The target is a redoxin domain-containing protein from Bacillota: MMLKVGDKLPRFELNDQNENIVSSDQFEGKKLLLSWHPLGFTSVCTDQMRDLAKNYEEITAKGYVPLGFSVDTQPAKFVWANSIGIDYDEIKLLSDFNPFGAYAKELGIFSEDIGASERVNILVDENGVVTWIKVYEKSEYPDFDEVLANL

The starting binder is a nanobody, numbered sequentially rather than by an antibody scheme: DVQLVESGGGSVQAGGSLRLSCAASGRISDLNALAWFRQAPGKEREFVVAIDTKYRRTSYADSVKGRFTISVDNAKDTVYLQMNSLKPEDTAVYYCAAARYNPSPGTYELYWGLGTQVTVSS

Predicted complex (target, then binder):
Amino acid sequence: MMLKVGDKLPRFELNDQNENIVSSDQFEGKKLLLSWHPLGFTSVCTDQMRDLAKNYEEITAKGYVPLGFSVDTQPAKFVWANSIGIDYDEIKLLSDFNPFGAYAKELGIFSEDIGASERVNILVDENGVVTWIKVYEKSEYPDFDEVLANL
Amino acid sequence: DVQLVESGGGSVQAGGSLRLSCAASGRISDLNALAWFRQAPGKEREFVVAIDTKYRRTSYADSVKGRFTISVDNAKDTVYLQMNSLKPEDTAVYYCAAARYNPSPGTYELYWGLGTQVTVSS
Repeated sequence: MMLKVGDKLPRFELNDQNENIVSSDQFEGKKLLLSWHPLGFTSVCTDQMRDLAKNYEEITAKGYVPLGFSVDTQPAKFVWANSIGIDYDEIKLLSDFNPFGAYAKELGIFSEDIGASERVNILVDENGVVTWIKVYEKSEYPDFDEVLANL
Repeated sequence: DVQLVESGGGSVQAGGSLRLSCAASGRISDLNALAWFRQAPGKEREFVVAIDTKYRRTSYADSVKGRFTISVDNAKDTVYLQMNSLKPEDTAVYYCAAARYNPSPGTYELYWGLGTQVTVSS
């Protein structure tokens, strides 16, 4: 029962890396880029999140809000975000830790084998409807030019 | 304010082991995350490992996974890094770091130790 193109994105309310609550309701009328990675701190996860930061201006110029997601805890995400140069004013990294993987499970992208989400990029339009999804292999570094081509 | 003091660095041959220690000035249970970073000459400081103190979940960099182990001794207010199967590319200054939640303004603060040198000869 995996999220698919044409579905309404289920509501979320999750803490970011600085313990601030981020709700999908805050983005009514805006497009979203949801960028999921399995466990943080790996080179692929780092490069994936750095791609959001590198392309922040183009993403936002096209009307999207970029958000990162994983099951990592908030204080771990804080340490990681600082180490890889994520600007908190640009990129929020949301923690799906408590209840563990609950939102990833609701989207159908949680992997019991690894105890984390799949690697997935999701585009959502202004009406909360999913317009594009790409699921990657665990060690696959996403081609961010492909994401940008679909904005 | 949190003070972190690393010790246990030194020189070792490739394949050897070292254990680094980081003593905190206050109670380590008041910190939300503990981490080790390293910086080799001419390189950026890089993440090695972190542990969430409440849930004890650990996250390791690819380059050290399976070789390095973080642990926490709450009674001694000390975090450790056990480094096994050391390689010359592990040569770096190793830094202890901690995150502590500050409710005003509602975010974490990051604290750093002064570092301890690890040198791995081939």

All structures and effects on binding described here are computed predictions, not laboratory measurements.

## Round 1: Y108I

Y108I, in the nanobody's CDR3 loop, ranks far lower than the start. Tyr108 hydrogen-bonds to target Glu19 and lies against Pro75 and Phe78; with isoleucine, the nanobody cannot be placed reliably. A short, branched side chain probably cannot replace the broad ring.

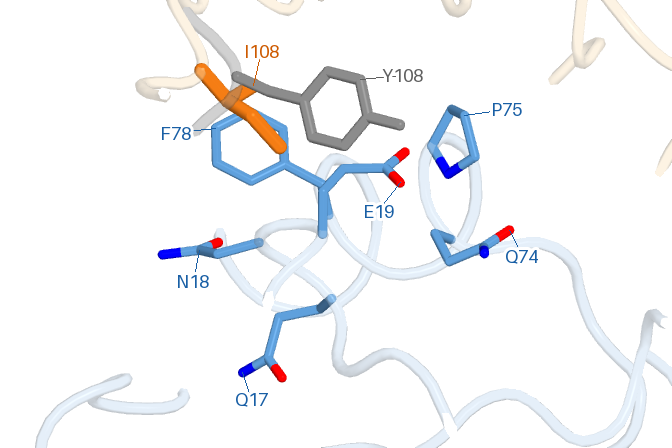
Y108I near target Glu19, Pro75 and Phe78, with the old side chain gray, the new one orange and target residues blue. Dashes in these pictures mark polar contacts in a single prediction; the text counts only contacts that most of the models share.

## Round 2: N32T/S59R

N32T/S59R, spanning CDR1 and CDR2, is predicted to bind far worse. Asn32 originally touches target Pro75, and Ser59 touches target Phe41. The edited complex is too uncertain to interpret, so neither edit can be singled out.

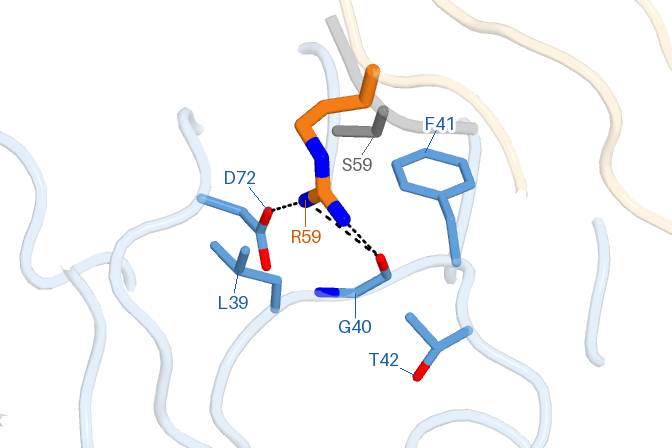
S59R beside target Phe41, Thr42 and Asp72.

## Round 3: T107R

T107R, in CDR3, ranks far higher and gives a new current lead. Arg107 loses threonine's hydrogen bond to target Asn18 but stays against that residue. Next door, Tyr108 gains a backbone hydrogen bond to Asn18 and a contact with target Gln17, suggesting that the benefit lies in how the loop settles.

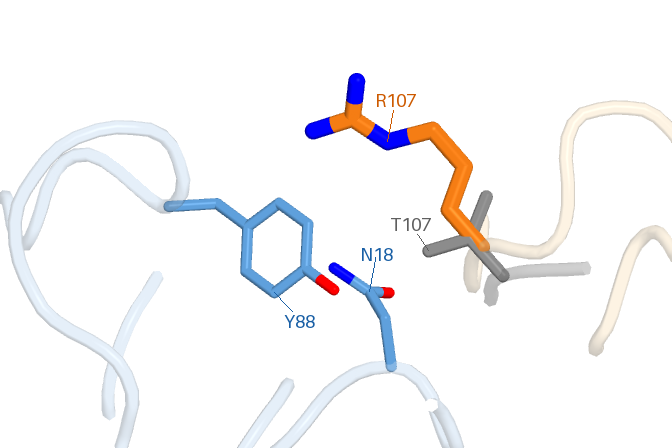
T107R with target Asn18 and Tyr88.

## Round 4: D52N/L110I

With D52N/L110I, the design ranks far worse than the current lead. In CDR2, Asn52 keeps aspartate's hydrogen bond to target Thr73. In CDR3, Ile110 keeps leucine's contacts with target Phe78 and Asn82 and adds Val79. The contacts do not explain the drop, though the lost charge or altered branching may matter.

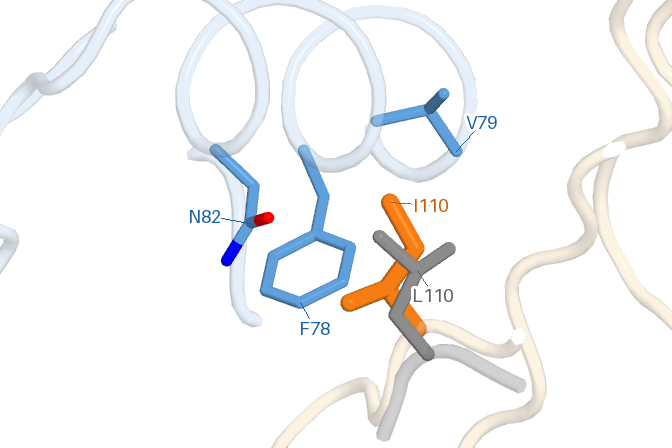
L110I beside target Phe78, Val79 and Asn82.

## Round 5: R107K/Y108F

The CDR3 pair R107K/Y108F is predicted to bind worse. Lys107 still meets target Asn18, and Phe108 retains the ring contacts and backbone hydrogen bond, but has no hydroxyl to offer target Glu19. The cost could come from that loss, from replacing arginine, or from both.

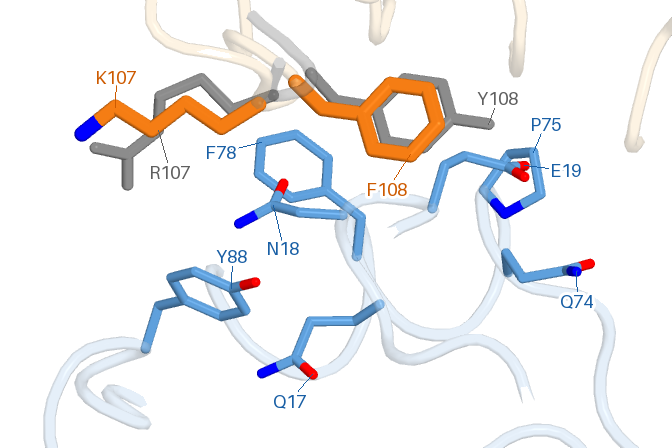
R107K/Y108F among target Asn18, Glu19, Pro75 and Phe78.

## Round 6: N32R/A99I

N32R/A99I, in CDR1 and CDR3, ranks far lower. Arg32 stays on target Pro75 and forms a salt bridge with Glu19, while Ile99 reaches target Val79 as well as Phe78. Despite these and other gains, binder Tyr101 loses target Glu19, and binder Leu110 loses Phe78 and Asn82. The larger side chains may be displacing useful neighbours.

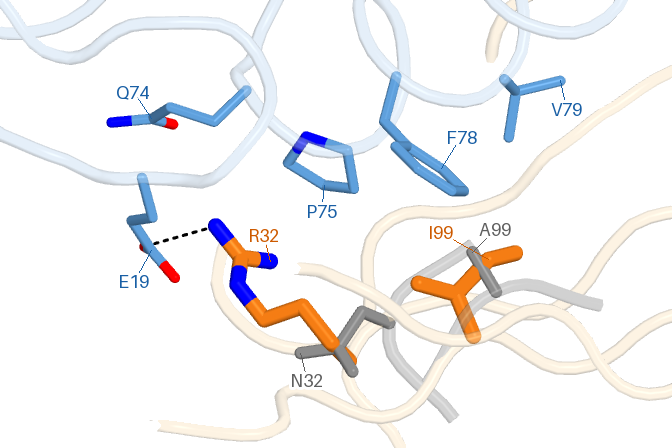
N32R/A99I with target Glu19, Pro75, Phe78 and Val79.

## Round 7: A33W

A33W, in CDR1, ranks worse. Alanine touches only target Pro75, whereas tryptophan also reaches Phe41, Ala76 and Val79. Surrounding contacts shift, with binder Asn32, Phe37 and Ser59 losing target Pro75, Ser83 and Phe41, respectively. The indole ring seems too bulky to fit without disturbing them.

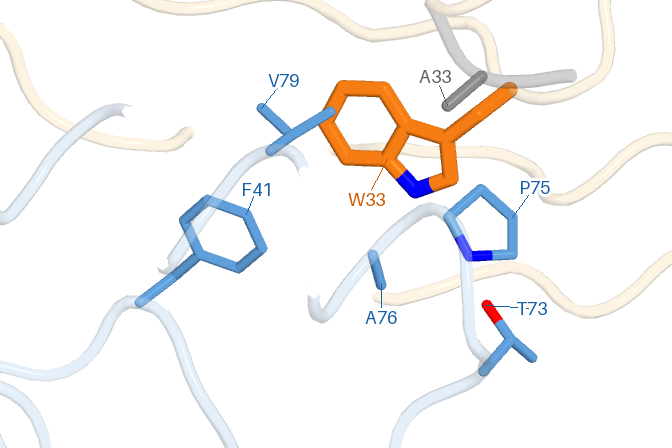
A33W against target Phe41, Pro75, Ala76 and Val79.

## Round 8: N32I/A99V

The nanobody carrying N32I/A99V is predicted to bind far worse. In the current lead, Asn32 and Ala99 rest on Pro75 and Phe78 of a target helix. The variant has no dependable binding geometry, so crowding by the branched replacements is only a guess.

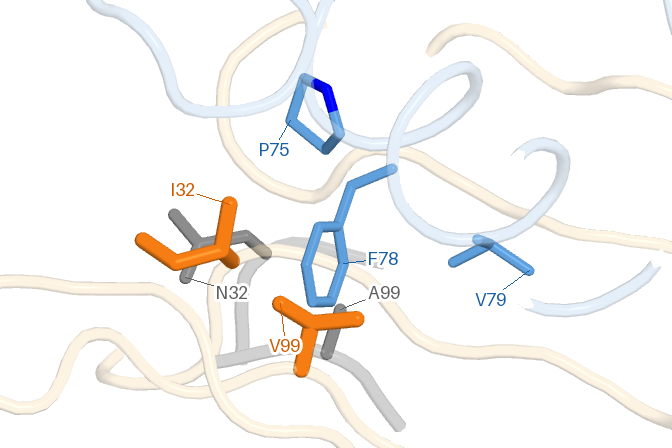
N32I/A99V near target Pro75, Phe78 and Val79.

## Round 9: D52L

D52L, in CDR2, ranks far lower. Asp52 hydrogen-bonds to target Thr73, which leucine's hydrocarbon side chain cannot do, and the prediction no longer settles on a trustworthy complex. This suggests a preference for aspartate, since even asparagine, which kept the bond, was part of a poorly ranked pair.

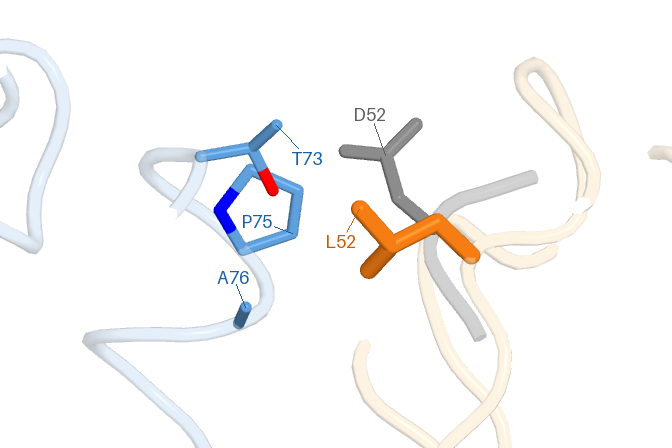
D52L beside target Thr73, Pro75 and Ala76.

## Round 10: Y101H/R107N

After Y101H/R107N, both in CDR3, the design ranks lower. Tyr101 leans on target Glu19, which the smaller histidine only grazes. Asn107 adds a hydrogen bond to target Asn18 that arginine lacks. As with the original threonine, having that bond does not ensure a better rank, although either edit could be responsible here.

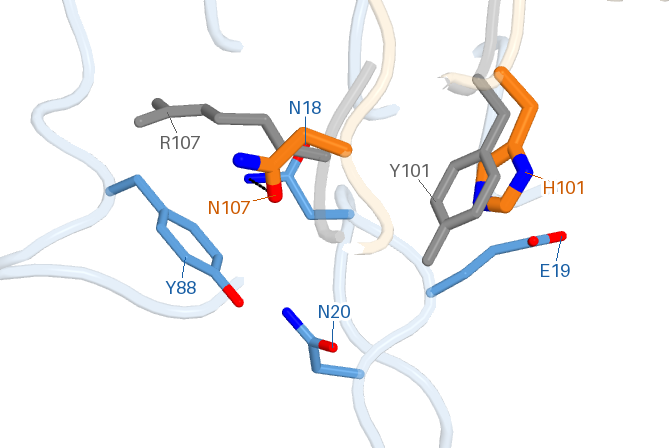
Y101H/R107N with target Asn18, Glu19 and Asn20.

## Round 11: Y101I/L110F

Y101I/L110F, also in CDR3, is predicted to bind far worse. Ile101 maintains contact with target Glu19, while Phe110 stays on target Phe78 and trades Asn82 for Val79. Removing one ring and adding another may spoil the loop's fit, but these modest contact changes explain little.

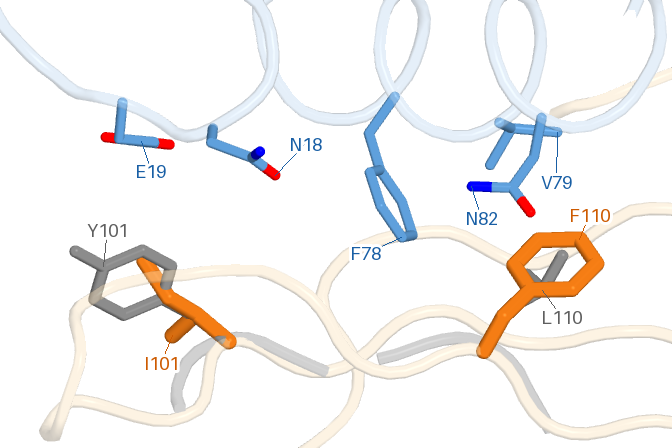
Y101I/L110F near target Glu19, Phe78, Val79 and Asn82.

## Round 12: A33L/Y108F

A33L/Y108F ranks better, and both edits join T107R in the current lead. Leu33 extends alanine's reach from target Pro75 to Ala76 and Val79. Phe108 gives up the hydrogen bond to target Glu19 and adds contact with Gln74, while binder Arg107 slips off target Asn18. Leucine plausibly fills the hydrophobic patch without tryptophan's crowding, but neither edit is tested alone.

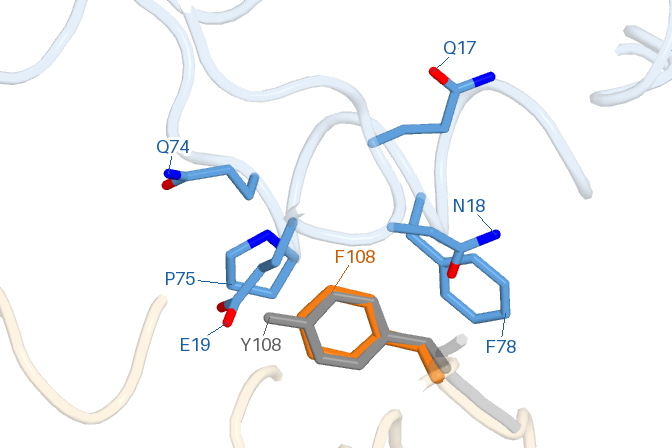
Y108F among target Glu19, Gln74, Pro75 and Phe78.

## Round 13: F108L

F108L, in CDR3, is predicted to bind worse. Leucine still touches target Glu19 and Phe78 but loses Gln17, Asn18, Gln74 and Pro75, along with the backbone hydrogen bond. Together with round 1, this suggests that hydrophobicity is not enough: it takes a flat ring to span the site.

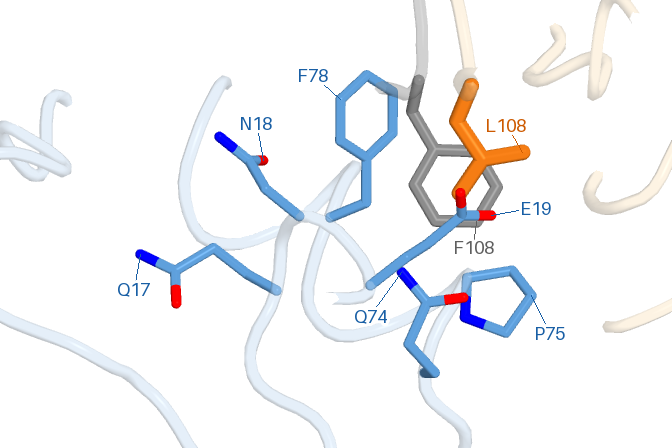
F108L with target Gln17, Asn18, Glu19 and Phe78.

## Round 14: N32S/Y101F

N32S/Y101F leaves the ranking about the same and is not kept. Ser32 preserves the contact with target Pro75, and Phe101 the one with Glu19. Elsewhere, binder Leu110 gains target Val79 and binder Ser59 loses Phe41. A small polar residue at 32 and a ring without its hydroxyl at 101 appear acceptable together.

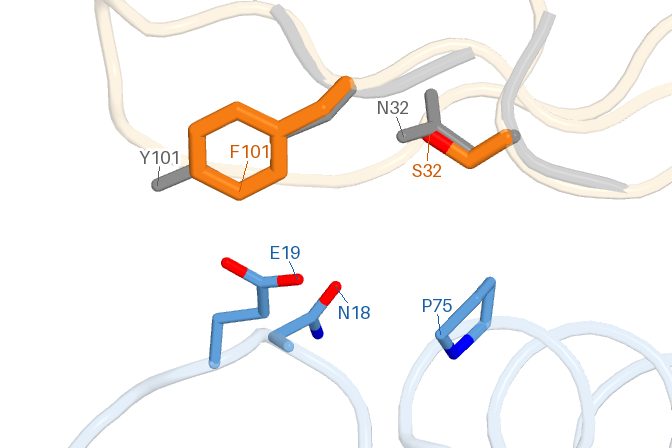
N32S/Y101F near target Asn18, Glu19 and Pro75.

## Round 15: L33W/L110Q

Combining L33W/L110Q ranks far worse. Trp33 again reaches target Phe41, and again binder Phe37 loses Ser83 and binder Ser59 loses Phe41. Gln110 retains target Phe78 but not Asn82, and binder Ala99 leaves Phe78. Crowding at 33 probably recurs, perhaps compounded by a polar side chain at 110.

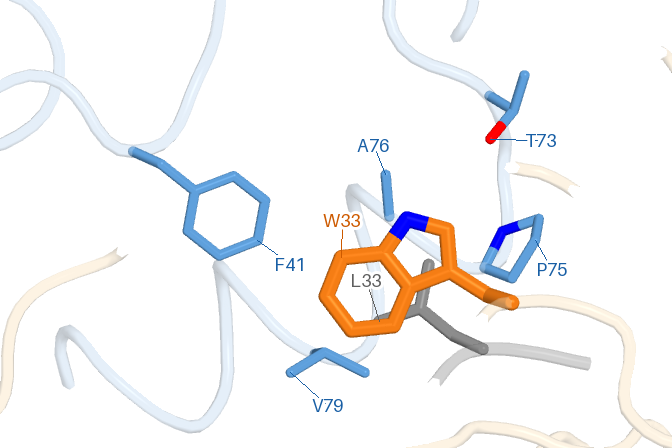
L33W against target Phe41, Pro75, Ala76 and Val79.

## Round 16: L31I

With L31I, in CDR1, predicted binding is essentially unchanged, and the current lead stands. Neither side chain makes a lasting contact with the target, which probably explains why the swap matters so little.

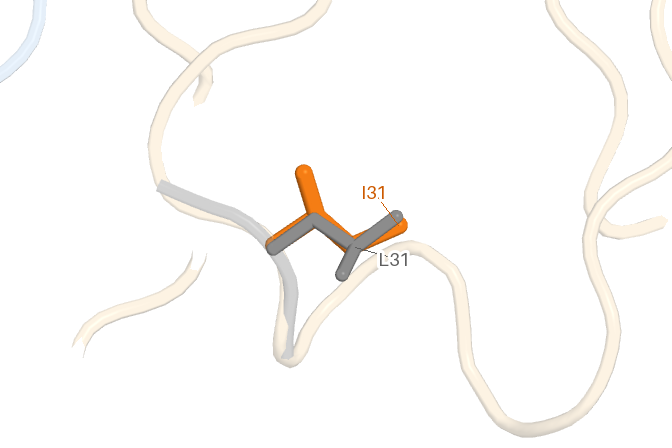
L31I, with no target residue close enough to be drawn.

## Round 17: P105L/G106K

P105L/G106K, in CDR3, is predicted to bind better and is kept. Position 105 has no stable target contact before or after. Where Gly106 only brushed target Asn18, Lys106 makes a backbone hydrogen bond to target Asn20, and binder Arg107 returns to Asn18. Proline and glycine strongly influence backbone shape, so replacing them may reposition the loop, though their separate effects are unknown.

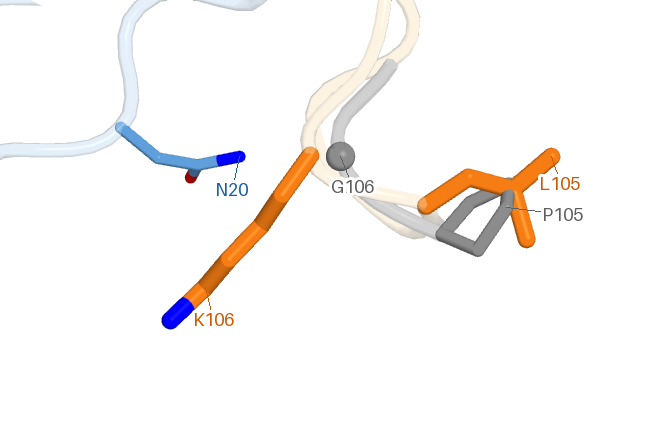
P105L/G106K beside target Asn20.

## The resulting design

The best design overall carries A33L/P105L/G106K/T107R/Y108F. It ranks far higher than the start, and its interface is predicted with confidence.

Its sequence is: DVQLVESGGGSVQAGGSLRLSCAASGRISDLNLLAWFRQAPGKEREFVVAIDTKYRRTSYADSVKGRFTISVDNAKDTVYLQMNSLKPEDTAVYYCAAARYNPSLKRFELYWGLGTQVTVSS

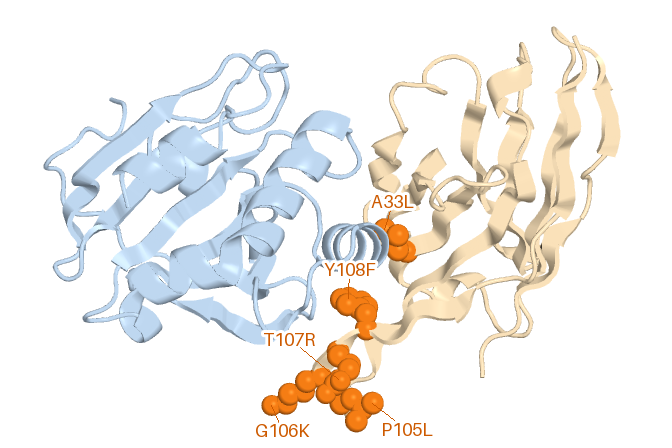
The whole final complex, with the target pale blue, the binder pale orange and side chains that differ from the start as orange spheres.

## What this target wants

The predictions favor a binder that covers the target helix from Gln74 to Ser83 and the neighbouring stretch from Gln17 to Asn20. An aromatic ring at binder position 108 bridges the two, and its hydroxyl appears dispensable. Arginine at 107 is the clearest single gain. Leu105 with Lys106 helps as a pair, as does Phe108 with the medium-sized hydrophobic Leu33, which covers target Pro75, Ala76 and Val79.

Around this core, the favored binder keeps Asp52 bonded to target Thr73, a small polar residue at 32, tyrosine or phenylalanine at 101, and Ala99 and Leu110 against target Phe78. Apart from Asp52, that evidence comes only from paired edits. Binder Phe37, Phe47, Tyr55 and Arg57 also meet hydrophobic target residues, and binder Glu44 forms a salt bridge with target Arg50, but none of these was varied.

The predictions argue against aliphatic residues at 108, tryptophan at 33 and leucine at 52, and more tentatively against enlarging Ala99 or Ser59 or replacing Leu110. They favor side chains that fit alongside their neighbours, since several variants that gain contacts while disturbing others rank lower.